Engineer: The target is a DUF1699 family protein from Archaea.

Target sequence: MKIRVVSSKDEIMLLSSDERIVHLAFRPSDKDIFSLIKTCPGIKAIHVPCSYEKTISRSIRMFLNMQNIALLEGDVWGHRKDINEYYEIKKSFIDRINELKNEGNNEKEIFKKMKKETRLSQDLINYIIDS

Starting binder sequence: SEENVREVKSMTKEEMVETLRDLVGMKIYLPNPEAIEKIEELEELVIENARKRGGEYERVVKKGRELIKEYRQ

This is the structural model for those sequences.
Amino acid sequence: MKIRVVSSKDEIMLLSSDERIVHLAFRPSDKDIFSLIKTCPGIKAIHVPCSYEKTISRSIRMFLNMQNIALLEGDVWGHRKDINEYYEIKKSFIDRINELKNEGNNEKEIFKKMKKETRLSQDLINYIIDS
Amino acid sequence: SEENVREVKSMTKEEMVETLRDLVGMKIYLPNPEAIEKIEELEELVIENARKRGGEYERVVKKGRELIKEYRQ
């Protein structure tokens, strides 16, 4: 699984229409969120740092919910955009999450175990569990 | 959606008016009719909840409809 990292509102217009999960490494306005959805009509999740997530309005949250777009909070720790525009989640981590799920672990238990091996956000892990 | 229904049920009169004002204002930025339709569904969700509550919440219904009418002009 890979997440497109976006560093500015100007970059939104350059995105491939096929992007499904985007991380916003800047504070988005309402207009930025609409531009993102227009550019990427198949978008399934928007991942934002915690401090920026707190500033997203109630109205935008309700709109994203109506569009079945997940709003996820977390950082893309260790990502180098100058090397790769994508934050890549190794298949081994996806397989490990699914293995723990199949063993009957709940979301809290899976997060505790996964944070020993990765710095994935809790919201991102929960998104993977539900997919 | 159930999350949006729960969110609306938790709102005060002032929060409902603020939300309706925000929703109407967002339509200025929306690029297409399908996105506008989704906003209008949310407007109706808030207005219908206010109507069902009755009493003081009729002010929310009246104000909400005024805001929507002003946008369409």

Structures and outcomes alike are computed, not measured: what each change does is inferred from how a structure prediction model scores the interface. The first trial changes one residue in the binder's helix 2, Leu23→Phe. What happens?

Analyst: The change is predicted to improve binding, so Phe23 is carried forward into the parent sequence. In the starting binder, Leu23 rests against the target's Ser59 and nothing else. Phe23 keeps that contact and also reaches the target's Met62. A likely reason is size: the larger, aromatic side chain covers more nonpolar surface, and the flexible, greasy Met62 is a good partner for it.

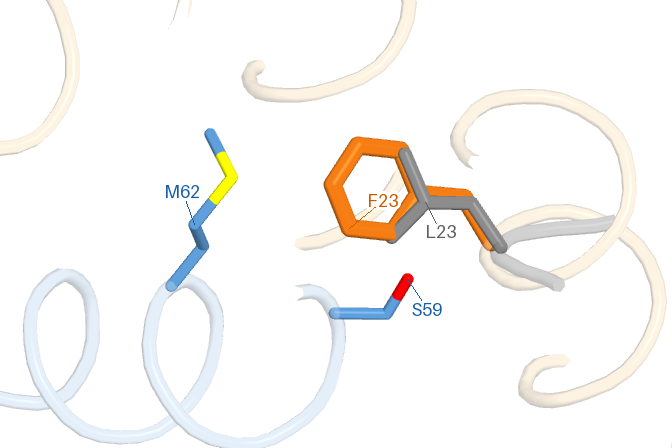
Close-up of Leu23→Phe, with the old side chain in gray, the new one in orange and the target's Ser59 and Met62 in blue. In every panel, a dashed line is a polar contact in that particular model; the discussion ignores those that don't recur across predictions.

Engineer: Now three changes together on that parent sequence: Phe23→Tyr/Tyr29→Val/Leu42→Gln. The first two sit in helix 2, the third in helix 3.

Analyst: This variant is far inferior by the score, and the parent sequence stays. In the parent, Phe23 touches the target's Ser59 and Met62, Tyr29 lies against its Lys31 and Phe34, and Leu42 sits among its Met62, Phe63 and Met66. For the variant, the model finds no placement it can trust, so the new contacts can't be read. Two of the changes add polarity and one removes an aromatic ring, all at places that touch the target. That may be why the interface fails, but the trial can't say which change matters most.

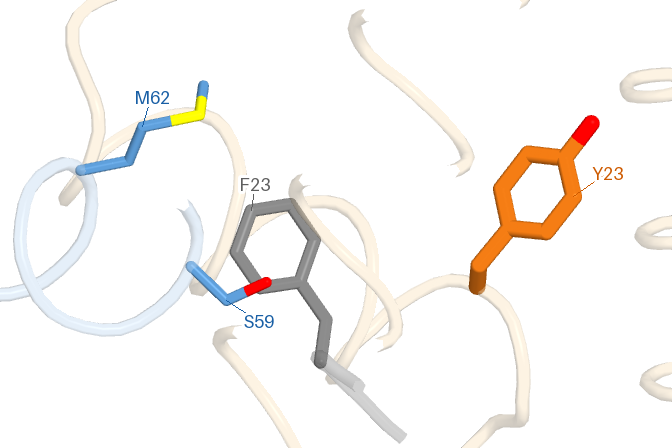
Close-up of Phe23→Tyr, with the variant laid onto the parent's pose and the target's Ser59 and Met62 drawn.

Engineer: Next is a charge reversal in helix 1, Glu7→Arg, alone.

Analyst: It is predicted to be tolerated, scoring about the same as the parent sequence, which is kept. Glu7 forms a salt bridge with the target's Arg58 and also lies against Arg58 and Met62. Arg7 gives up the salt bridge but still covers the target's Met62, and it now touches Arg61. Elsewhere, the binder's Glu15, already salt-bridged to the target's Arg58, gains closer packing against it. The long arm of Arg7 probably preserves enough contact with Met62 to offset the lost charge pairing.

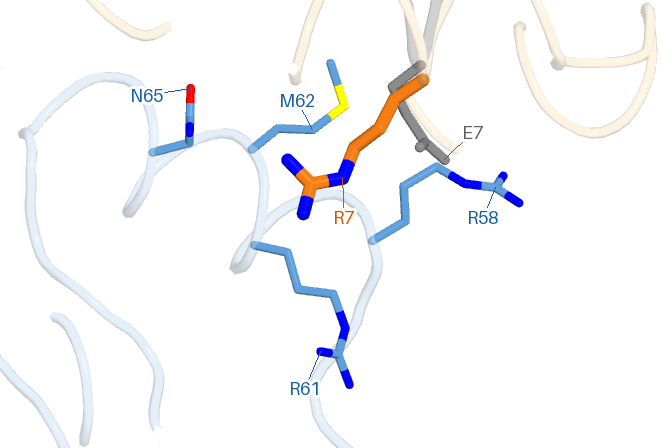
Close-up of Glu7→Arg with the target's Arg58, Arg61, Met62 and Asn65.

Engineer: At the same position, what about keeping the negative charge but shortening the side chain, Glu7→Asp?

Analyst: That one is predicted to impair binding, and Glu7 remains. Asp7 only grazes the target's Arg58 and Met62, and the salt bridge is gone. The binder's Ala35, over in helix 3, also loses its contact with the target's Phe63. Aspartate carries the same charge as glutamate but is shorter, so reach is the probable problem. Read with the arginine result, this suggests that length counts for more than the sign of the charge here.

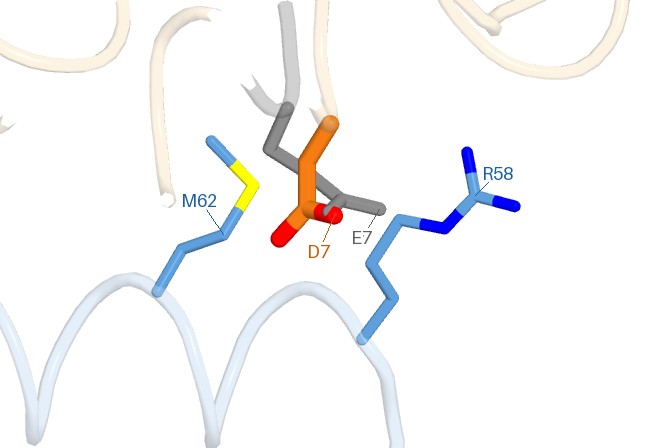
Close-up of Glu7→Asp with the target's Arg58 and Met62.

Engineer: Another combination: Met26→Ile/Ile28→Arg in helix 2 with Ile39→Thr in helix 3.

Analyst: The modelled interface deteriorates, and none of the three is kept. Met26 touches the target's Phe34, Ser59 and Ile60; Ile26 holds on to Phe34 alone. Ile39 lies against the target's Phe63, which Thr39 hardly meets. Residue 28 has no lasting contact with the target before or after. The binder's Ala35 loses Phe63 as well. Shrinking the nonpolar surface at 26 and 39 fits the decline, though the two effects can't be separated, and a contribution from Arg28 can't be excluded.

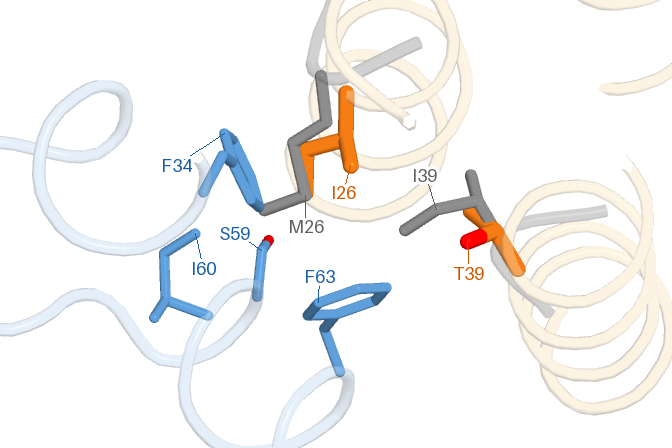
Close-up of Met26→Ile and Ile39→Thr with the target's Phe34, Ser59, Ile60 and Phe63.

Engineer: Three more at once: Asn4→Met in helix 1, Met11→Asp in the loop after it, and Glu41→Phe in helix 3.

Analyst: Together they are predicted to be strongly damaging, and the parent sequence stands. Asn4 hydrogen-bonds to the target's Asn65 and to the backbone of its Met62, and it packs against both residues. Met4 keeps only the packing on Met62. Asp11 swaps Met11's contacts with the target's Arg58 and Met62 for a salt bridge to Arg58, while Phe41 touches the target's Met66 just as Glu41 did. The binder's Ser1 and Glu3 also lose their hydrogen bonds to Asn65, and Glu7 loses Met62. The new salt bridge evidently doesn't make up for all this. Losing the polar network around the target's Asn65 is a plausible cause, but no single change can be blamed.

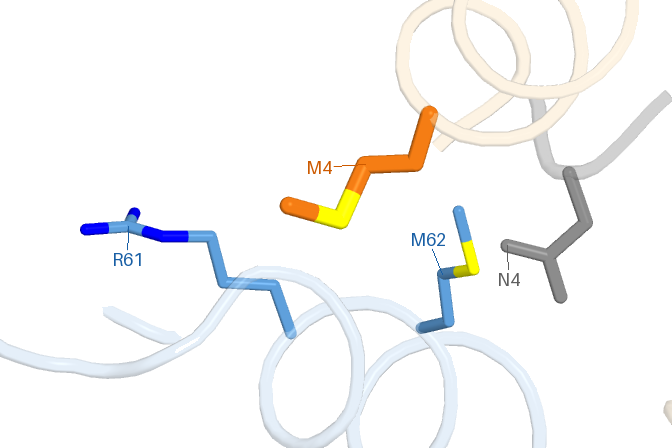
Close-up of Asn4→Met, with the old binder laid onto the new pose and the target's Arg61 and Met62 drawn.

Engineer: Back to the residue from the first trial, now trimmed right down: Phe23→Ala.

Analyst: Binding is predicted to diminish sharply, so Phe23 stays. The model no longer settles on a dependable pose, which leaves no contacts to compare. What is at stake is the parent's contact with the target's Ser59 and Met62. Alanine has almost no side chain with which to cover them, and this is a single change, so the loss does belong to position 23. A bulky nonpolar group seems to be needed there.

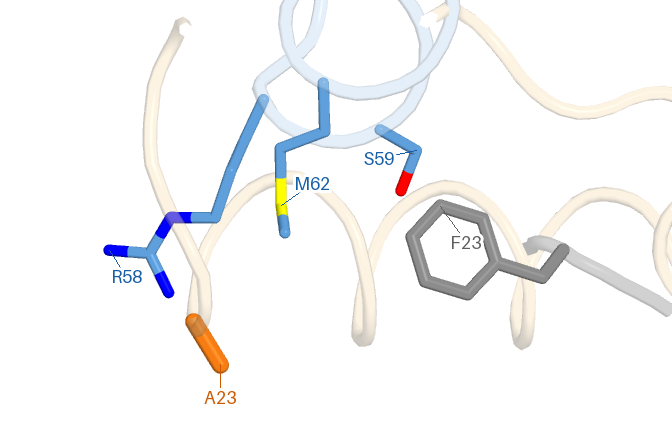
Close-up of Phe23→Ala, with the variant laid onto the parent's pose and the target's Arg58, Ser59 and Met62 drawn.

Engineer: In helix 3, a change to a much larger aromatic: Leu42→Trp.

Analyst: By the score it is far inferior, and Leu42 is retained. Leu42 nestles among three nonpolar target residues, Met62, Phe63 and Met66. With Trp42 there is no reliable placement, so its contacts are unknown. Since both side chains are largely nonpolar, size is the likelier culprit: the space beside these three residues may suit leucine and be too tight for tryptophan.

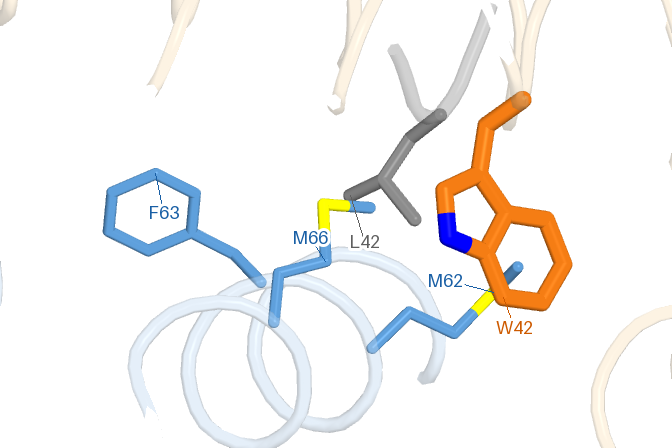
Close-up of Leu42→Trp with the target's Met62, Phe63 and Met66.

Engineer: Glu7→Arg again, this time joined by two changes in helix 2: Glu7→Arg/Glu18→Gln/Gly25→Val.

Analyst: This combination is predicted to boost binding, and all three changes are carried forward. The parent sequence now has Arg7, Gln18, Phe23 and Val25. Arg7 replaces Glu7's salt bridge and packing on the target's Arg58 with contact to Met62 alone. The binder's Glu3 gains packing on the target's Asn65, and Glu15 gains packing on Arg58. On the debit side, Ala35 loses Phe63, and the binder's Asp22 comes close to the target's Asp30, which carries the same charge. Residues 18 and 25 have no lasting target contact in either version. Because Glu7→Arg alone makes little difference, the gain seems to depend on one or both of the others, or on the combination. The contacts don't show how.

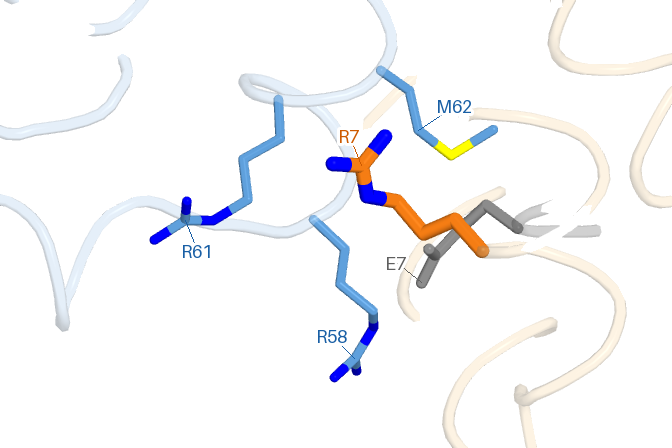
Close-up of Glu7→Arg with the target's Arg58, Arg61 and Met62.

Engineer: On the new parent sequence, a change in the loop after helix 2: Leu30→Phe.

Analyst: It is predicted to impair binding, and Leu30 is kept. Oddly, the local contacts grow. Leu30 touches the target's Phe34, Lys38 and Phe63, and Phe30 touches all three plus Ile37. Tyr29 even gains a hydrogen bond from its own backbone to the target's Lys38. The losses lie elsewhere: Glu3 no longer packs on Asn65, Leu42 leaves Phe63, and Arg7 trades Met62 for Arg61. Perhaps the bulkier ring is accommodated only at the expense of contacts farther off.

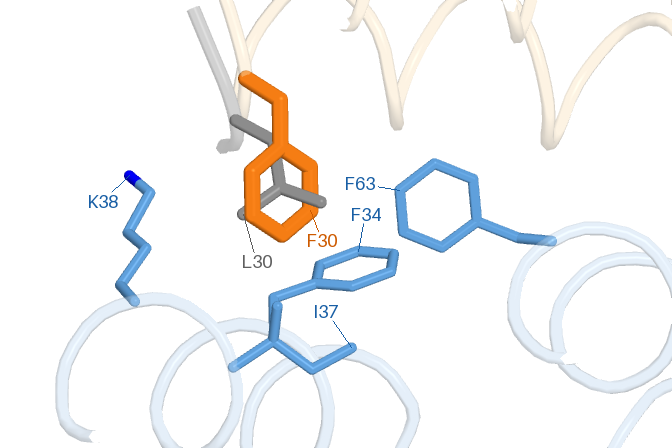
Close-up of Leu30→Phe with the target's Phe34, Ile37, Lys38 and Phe63.

Engineer: One residue earlier, at the end of helix 2: Tyr29→Asp.

Analyst: This change is predicted to be highly damaging, and the parent sequence is unchanged. Tyr29 spans the target's Lys31 and Phe34, whereas Asp29 touches only Lys31. Its negative charge is a reasonable match for that lysine, but evidently not enough. The likely cost is the aromatic contact with Phe34, which a small charged group can't replace. Met26 also loses the target's Ile60, and Arg7 moves from Met62 to Arg61. The binder's Asp22 does move out of the target Asp30's neighborhood, but that relief doesn't rescue the design.

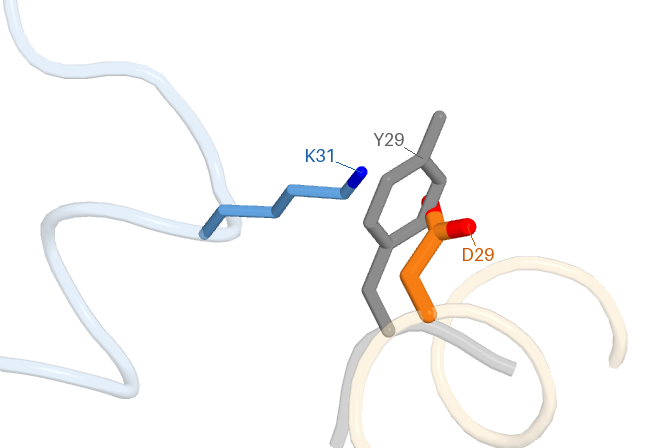
Close-up of Tyr29→Asp, with the old binder laid onto the new pose and the target's Lys31 drawn.

Engineer: Leu30→Phe returns with two helix 2 changes: Val17→Ile/Met26→Ile/Leu30→Phe.

Analyst: The modelled interface deteriorates badly, more than with Leu30→Phe alone, so none of these is kept. Phe30 makes the same contacts as before, including the target's Ile37. Ile26 holds the target's Phe34, Ser59 and Phe63 but gives up Ile60, which Met26 reaches. Residue 17 has no lasting target contact either way. The longer, more flexible methionine may simply cover more here, though the extra loss could come from either helix 2 change.

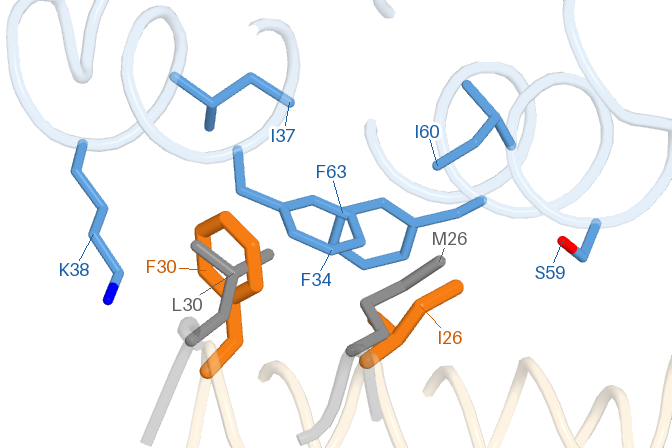
Close-up of Leu30→Phe and Met26→Ile with the target's Phe34, Ile37, Lys38, Ser59, Ile60 and Phe63.

Engineer: The same loop change, now with Asp22→Gly in helix 2 and Lys52→Arg in helix 3.

Analyst: Asp22→Gly/Leu30→Phe/Lys52→Arg is inferior by the score, and the parent sequence holds. Asp22 has a mixed role: it hydrogen-bonds to the target's Ser59 and packs on it, yet sits near the like-charged Asp30. Gly22 has no side chain to offer and only brushes Ser59. Phe30 touches the same three target residues as Leu30, and residue 52 stays without lasting target contact. The drop is in the same class as for Leu30→Phe alone, so this trial doesn't show whether Asp22 helps or hurts.

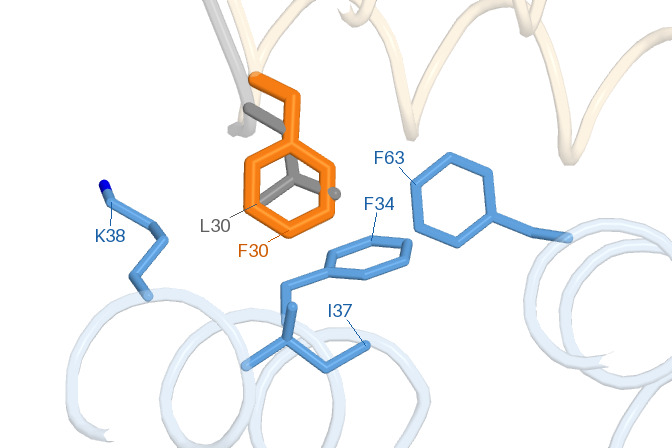
Close-up of Leu30→Phe with the target's Phe34, Ile37, Lys38 and Phe63.

Engineer: And with methionine 26 changed in place of Asp22: Met26→Ile/Leu30→Phe/Lys52→Arg?

Analyst: Binding is predicted to be much weaker, and the parent sequence is kept. Ile26 again loses the target's Ile60. Phe30 touches Ile37, Lys38 and Phe63 but gives up Phe34. Tyr29 gains two hydrogen bonds, one to the target's Lys31 and one from its own backbone to Lys38, yet these don't offset the damage. Residue 52 again has no lasting contact. Leu30→Phe and Lys52→Arg also appear in the previous trial, where the drop is smaller, so suspicion falls on Met26→Ile. Still, it is never tested alone.

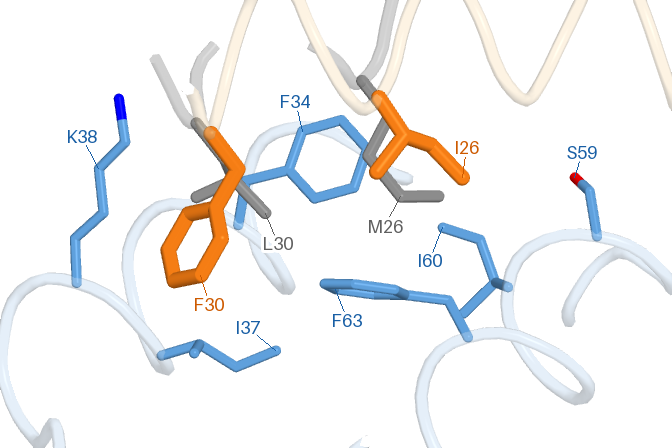
Close-up of Met26→Ile and Leu30→Phe with the target's Phe34, Ile37, Lys38, Ser59, Ile60 and Phe63.

Engineer: Leu30→Phe once more, with Ile39→Val in helix 3 and Arg72→Tyr near the end of the chain.

Analyst: The trio is predicted to be severely damaging and is not carried forward. Phe30 again adds the target's Ile37. Val39 still meets the target's Phe63, as Ile39 does, and residue 72 has no lasting target contact before or after. The binder loses Glu3's packing on Asn65, Glu15's on Arg58 and Leu42's on Phe63. The outcome is worse than for Leu30→Phe alone, so Ile39→Val, Arg72→Tyr or the mixture adds harm, but this trial can't tell which.

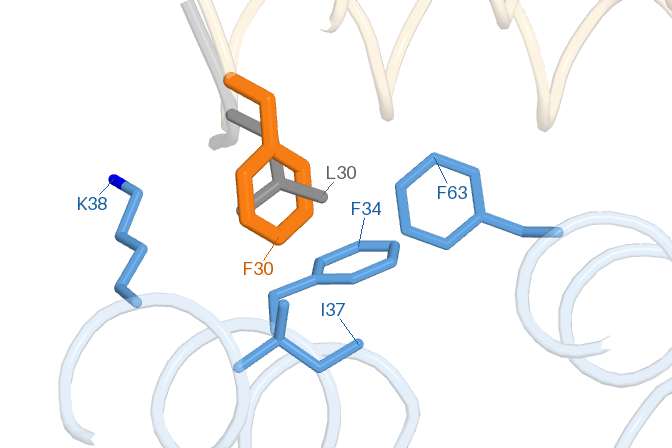
Close-up of Leu30→Phe with the target's Phe34, Ile37, Lys38 and Phe63.

Engineer: Now Glu15→Ile/Phe23→Trp, both in helix 2, with Leu30→Ile in the loop.

Analyst: Far inferior again, and the parent sequence remains. Glu15 pairs its charge with the target's Arg58, Phe23 covers Ser59 and Met62, and Leu30 lies against Phe34, Lys38 and Phe63. The variant gets no trustworthy pose, so what replaces those contacts is unknown. Isoleucine can't form a salt bridge with Arg58, which may contribute, but the three effects are inseparable.

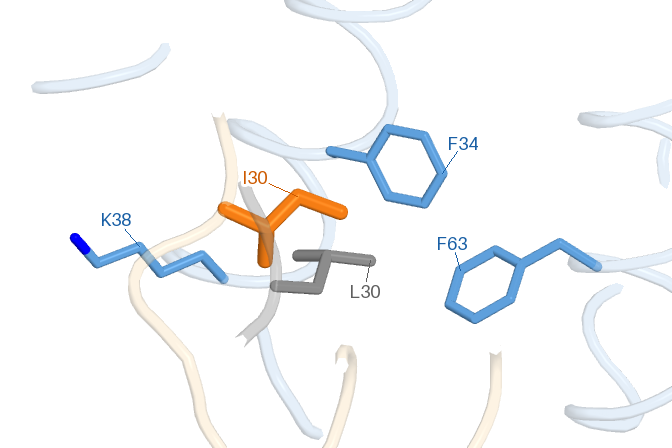
Close-up of Leu30→Ile with the target's Phe34, Lys38 and Phe63.

Engineer: A small enlargement at the start of helix 3: Ala35→Val.

Analyst: It is predicted to be neutral, and Ala35 stays. Ala35 only skims the target's Phe63, while Val35 packs properly against it. In exchange, Leu42 loses Phe63, Met26 loses Ile60 and Arg7 shifts from Met62 to Arg61. The added nonpolar contact is probably cancelled by those losses.

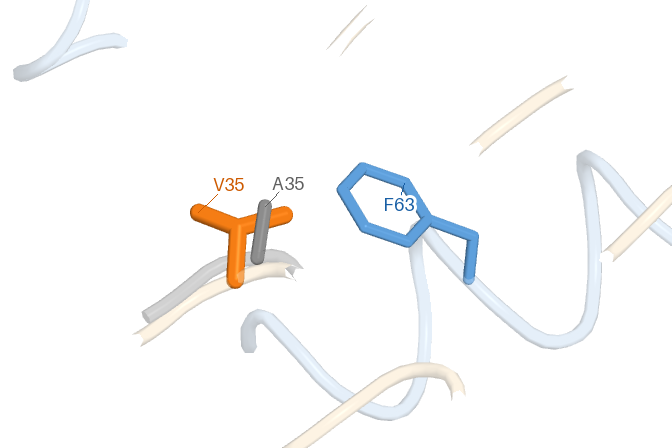
Close-up of Ala35→Val with the target's Phe63.

Engineer: In the loop between helices 1 and 2, Thr12→Asn?

Analyst: Binding is predicted to be essentially unchanged, and the parent sequence is kept. Neither Thr12 nor Asn12 has a lasting contact with the target; the one difference noted is that Arg7 also touches Arg61. Swapping one small polar residue for another away from the contact surface would be expected to matter little.

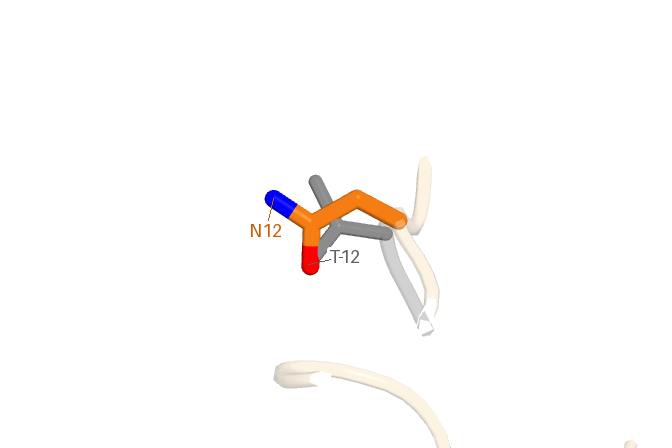
Close-up of Thr12→Asn, with no target residue close enough to be drawn.

Engineer: And Ile39→Val by itself, on the same parent sequence?

Analyst: Alone, it is predicted to be very damaging, and Ile39 is retained. Val39 still packs on the target's Phe63, so the direct contact looks intact. Elsewhere, Leu30 loses the target's Lys38 and Arg7 trades Met62 for Arg61, while Asp22 is no longer close to Asp30. Valine is slightly smaller than isoleucine, so the fit may loosen, but these contacts don't really account for so large a drop. The result does make Ile39→Val a likely contributor to the earlier trio's failure.

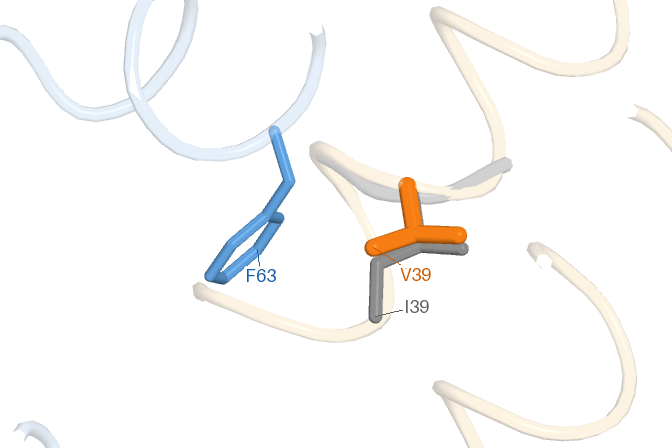
Close-up of Ile39→Val with the target's Phe63.

Engineer: Which sequence is best overall, then?

Analyst: It is the parent sequence that combines Leu23→Phe with Glu7→Arg/Glu18→Gln/Gly25→Val. It is predicted to be far superior to the starting binder, and its modelled pose is confident.

Best binder sequence: SEENVRRVKSMTKEEMVQTLRDFVVMKIYLPNPEAIEKIEELEELVIENARKRGGEYERVVKKGRELIKEYRQ

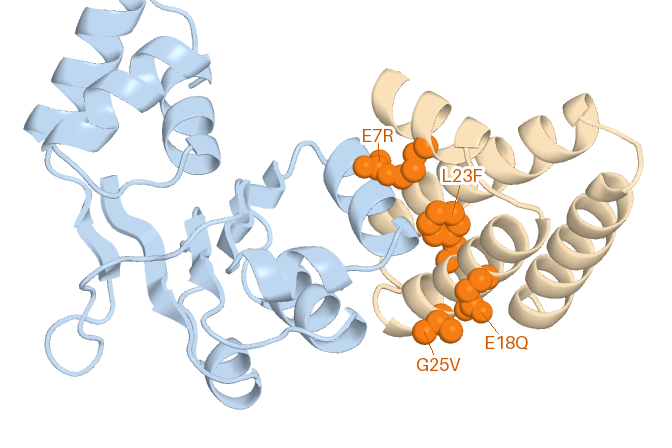
The whole final complex, with the target in pale blue, the binder in pale orange and the side chains that differ from the start as orange spheres.

Engineer: What does this target want from a binder?

Analyst: The predictions favor a nonpolar core with polar and charged contacts around it. The core comes from helix 2, the loop after it and helix 3, facing the target's Phe34, Ile60, Met62, Phe63 and Met66. Position 23 wants a large nonpolar side chain: phenylalanine beats leucine, and alanine is very poor. Tyrosine and tryptophan fail there too, but only in combinations. Position 29 favors tyrosine over aspartate, which loses Phe34.

Size has to be matched, not maximized. Leucine is favored at 42 over tryptophan, and at 30 over phenylalanine, even though phenylalanine gains a contact. Isoleucine is strongly favored over valine at 39. Methionine looks best at 26, but isoleucine is tried there only alongside other changes.

Around this core, Ser1, Glu3 and Asn4 hydrogen-bond to the target's Asn65, and Asn4 also to the backbone of Met62. Glu15 pairs with Arg58. Keeping these is sensible, though the evidence comes from combined changes. Position 7 needs reach: glutamate and arginine score alike, while aspartate falls short. Positions 12 and 35 tolerate the changes tried, and Gln18 and Val25 are worth keeping as part of a successful set, without a contact-based explanation.

The things to avoid are trimming or adding charge in the nonpolar core, overfilling it, and judging a change by its local contacts alone.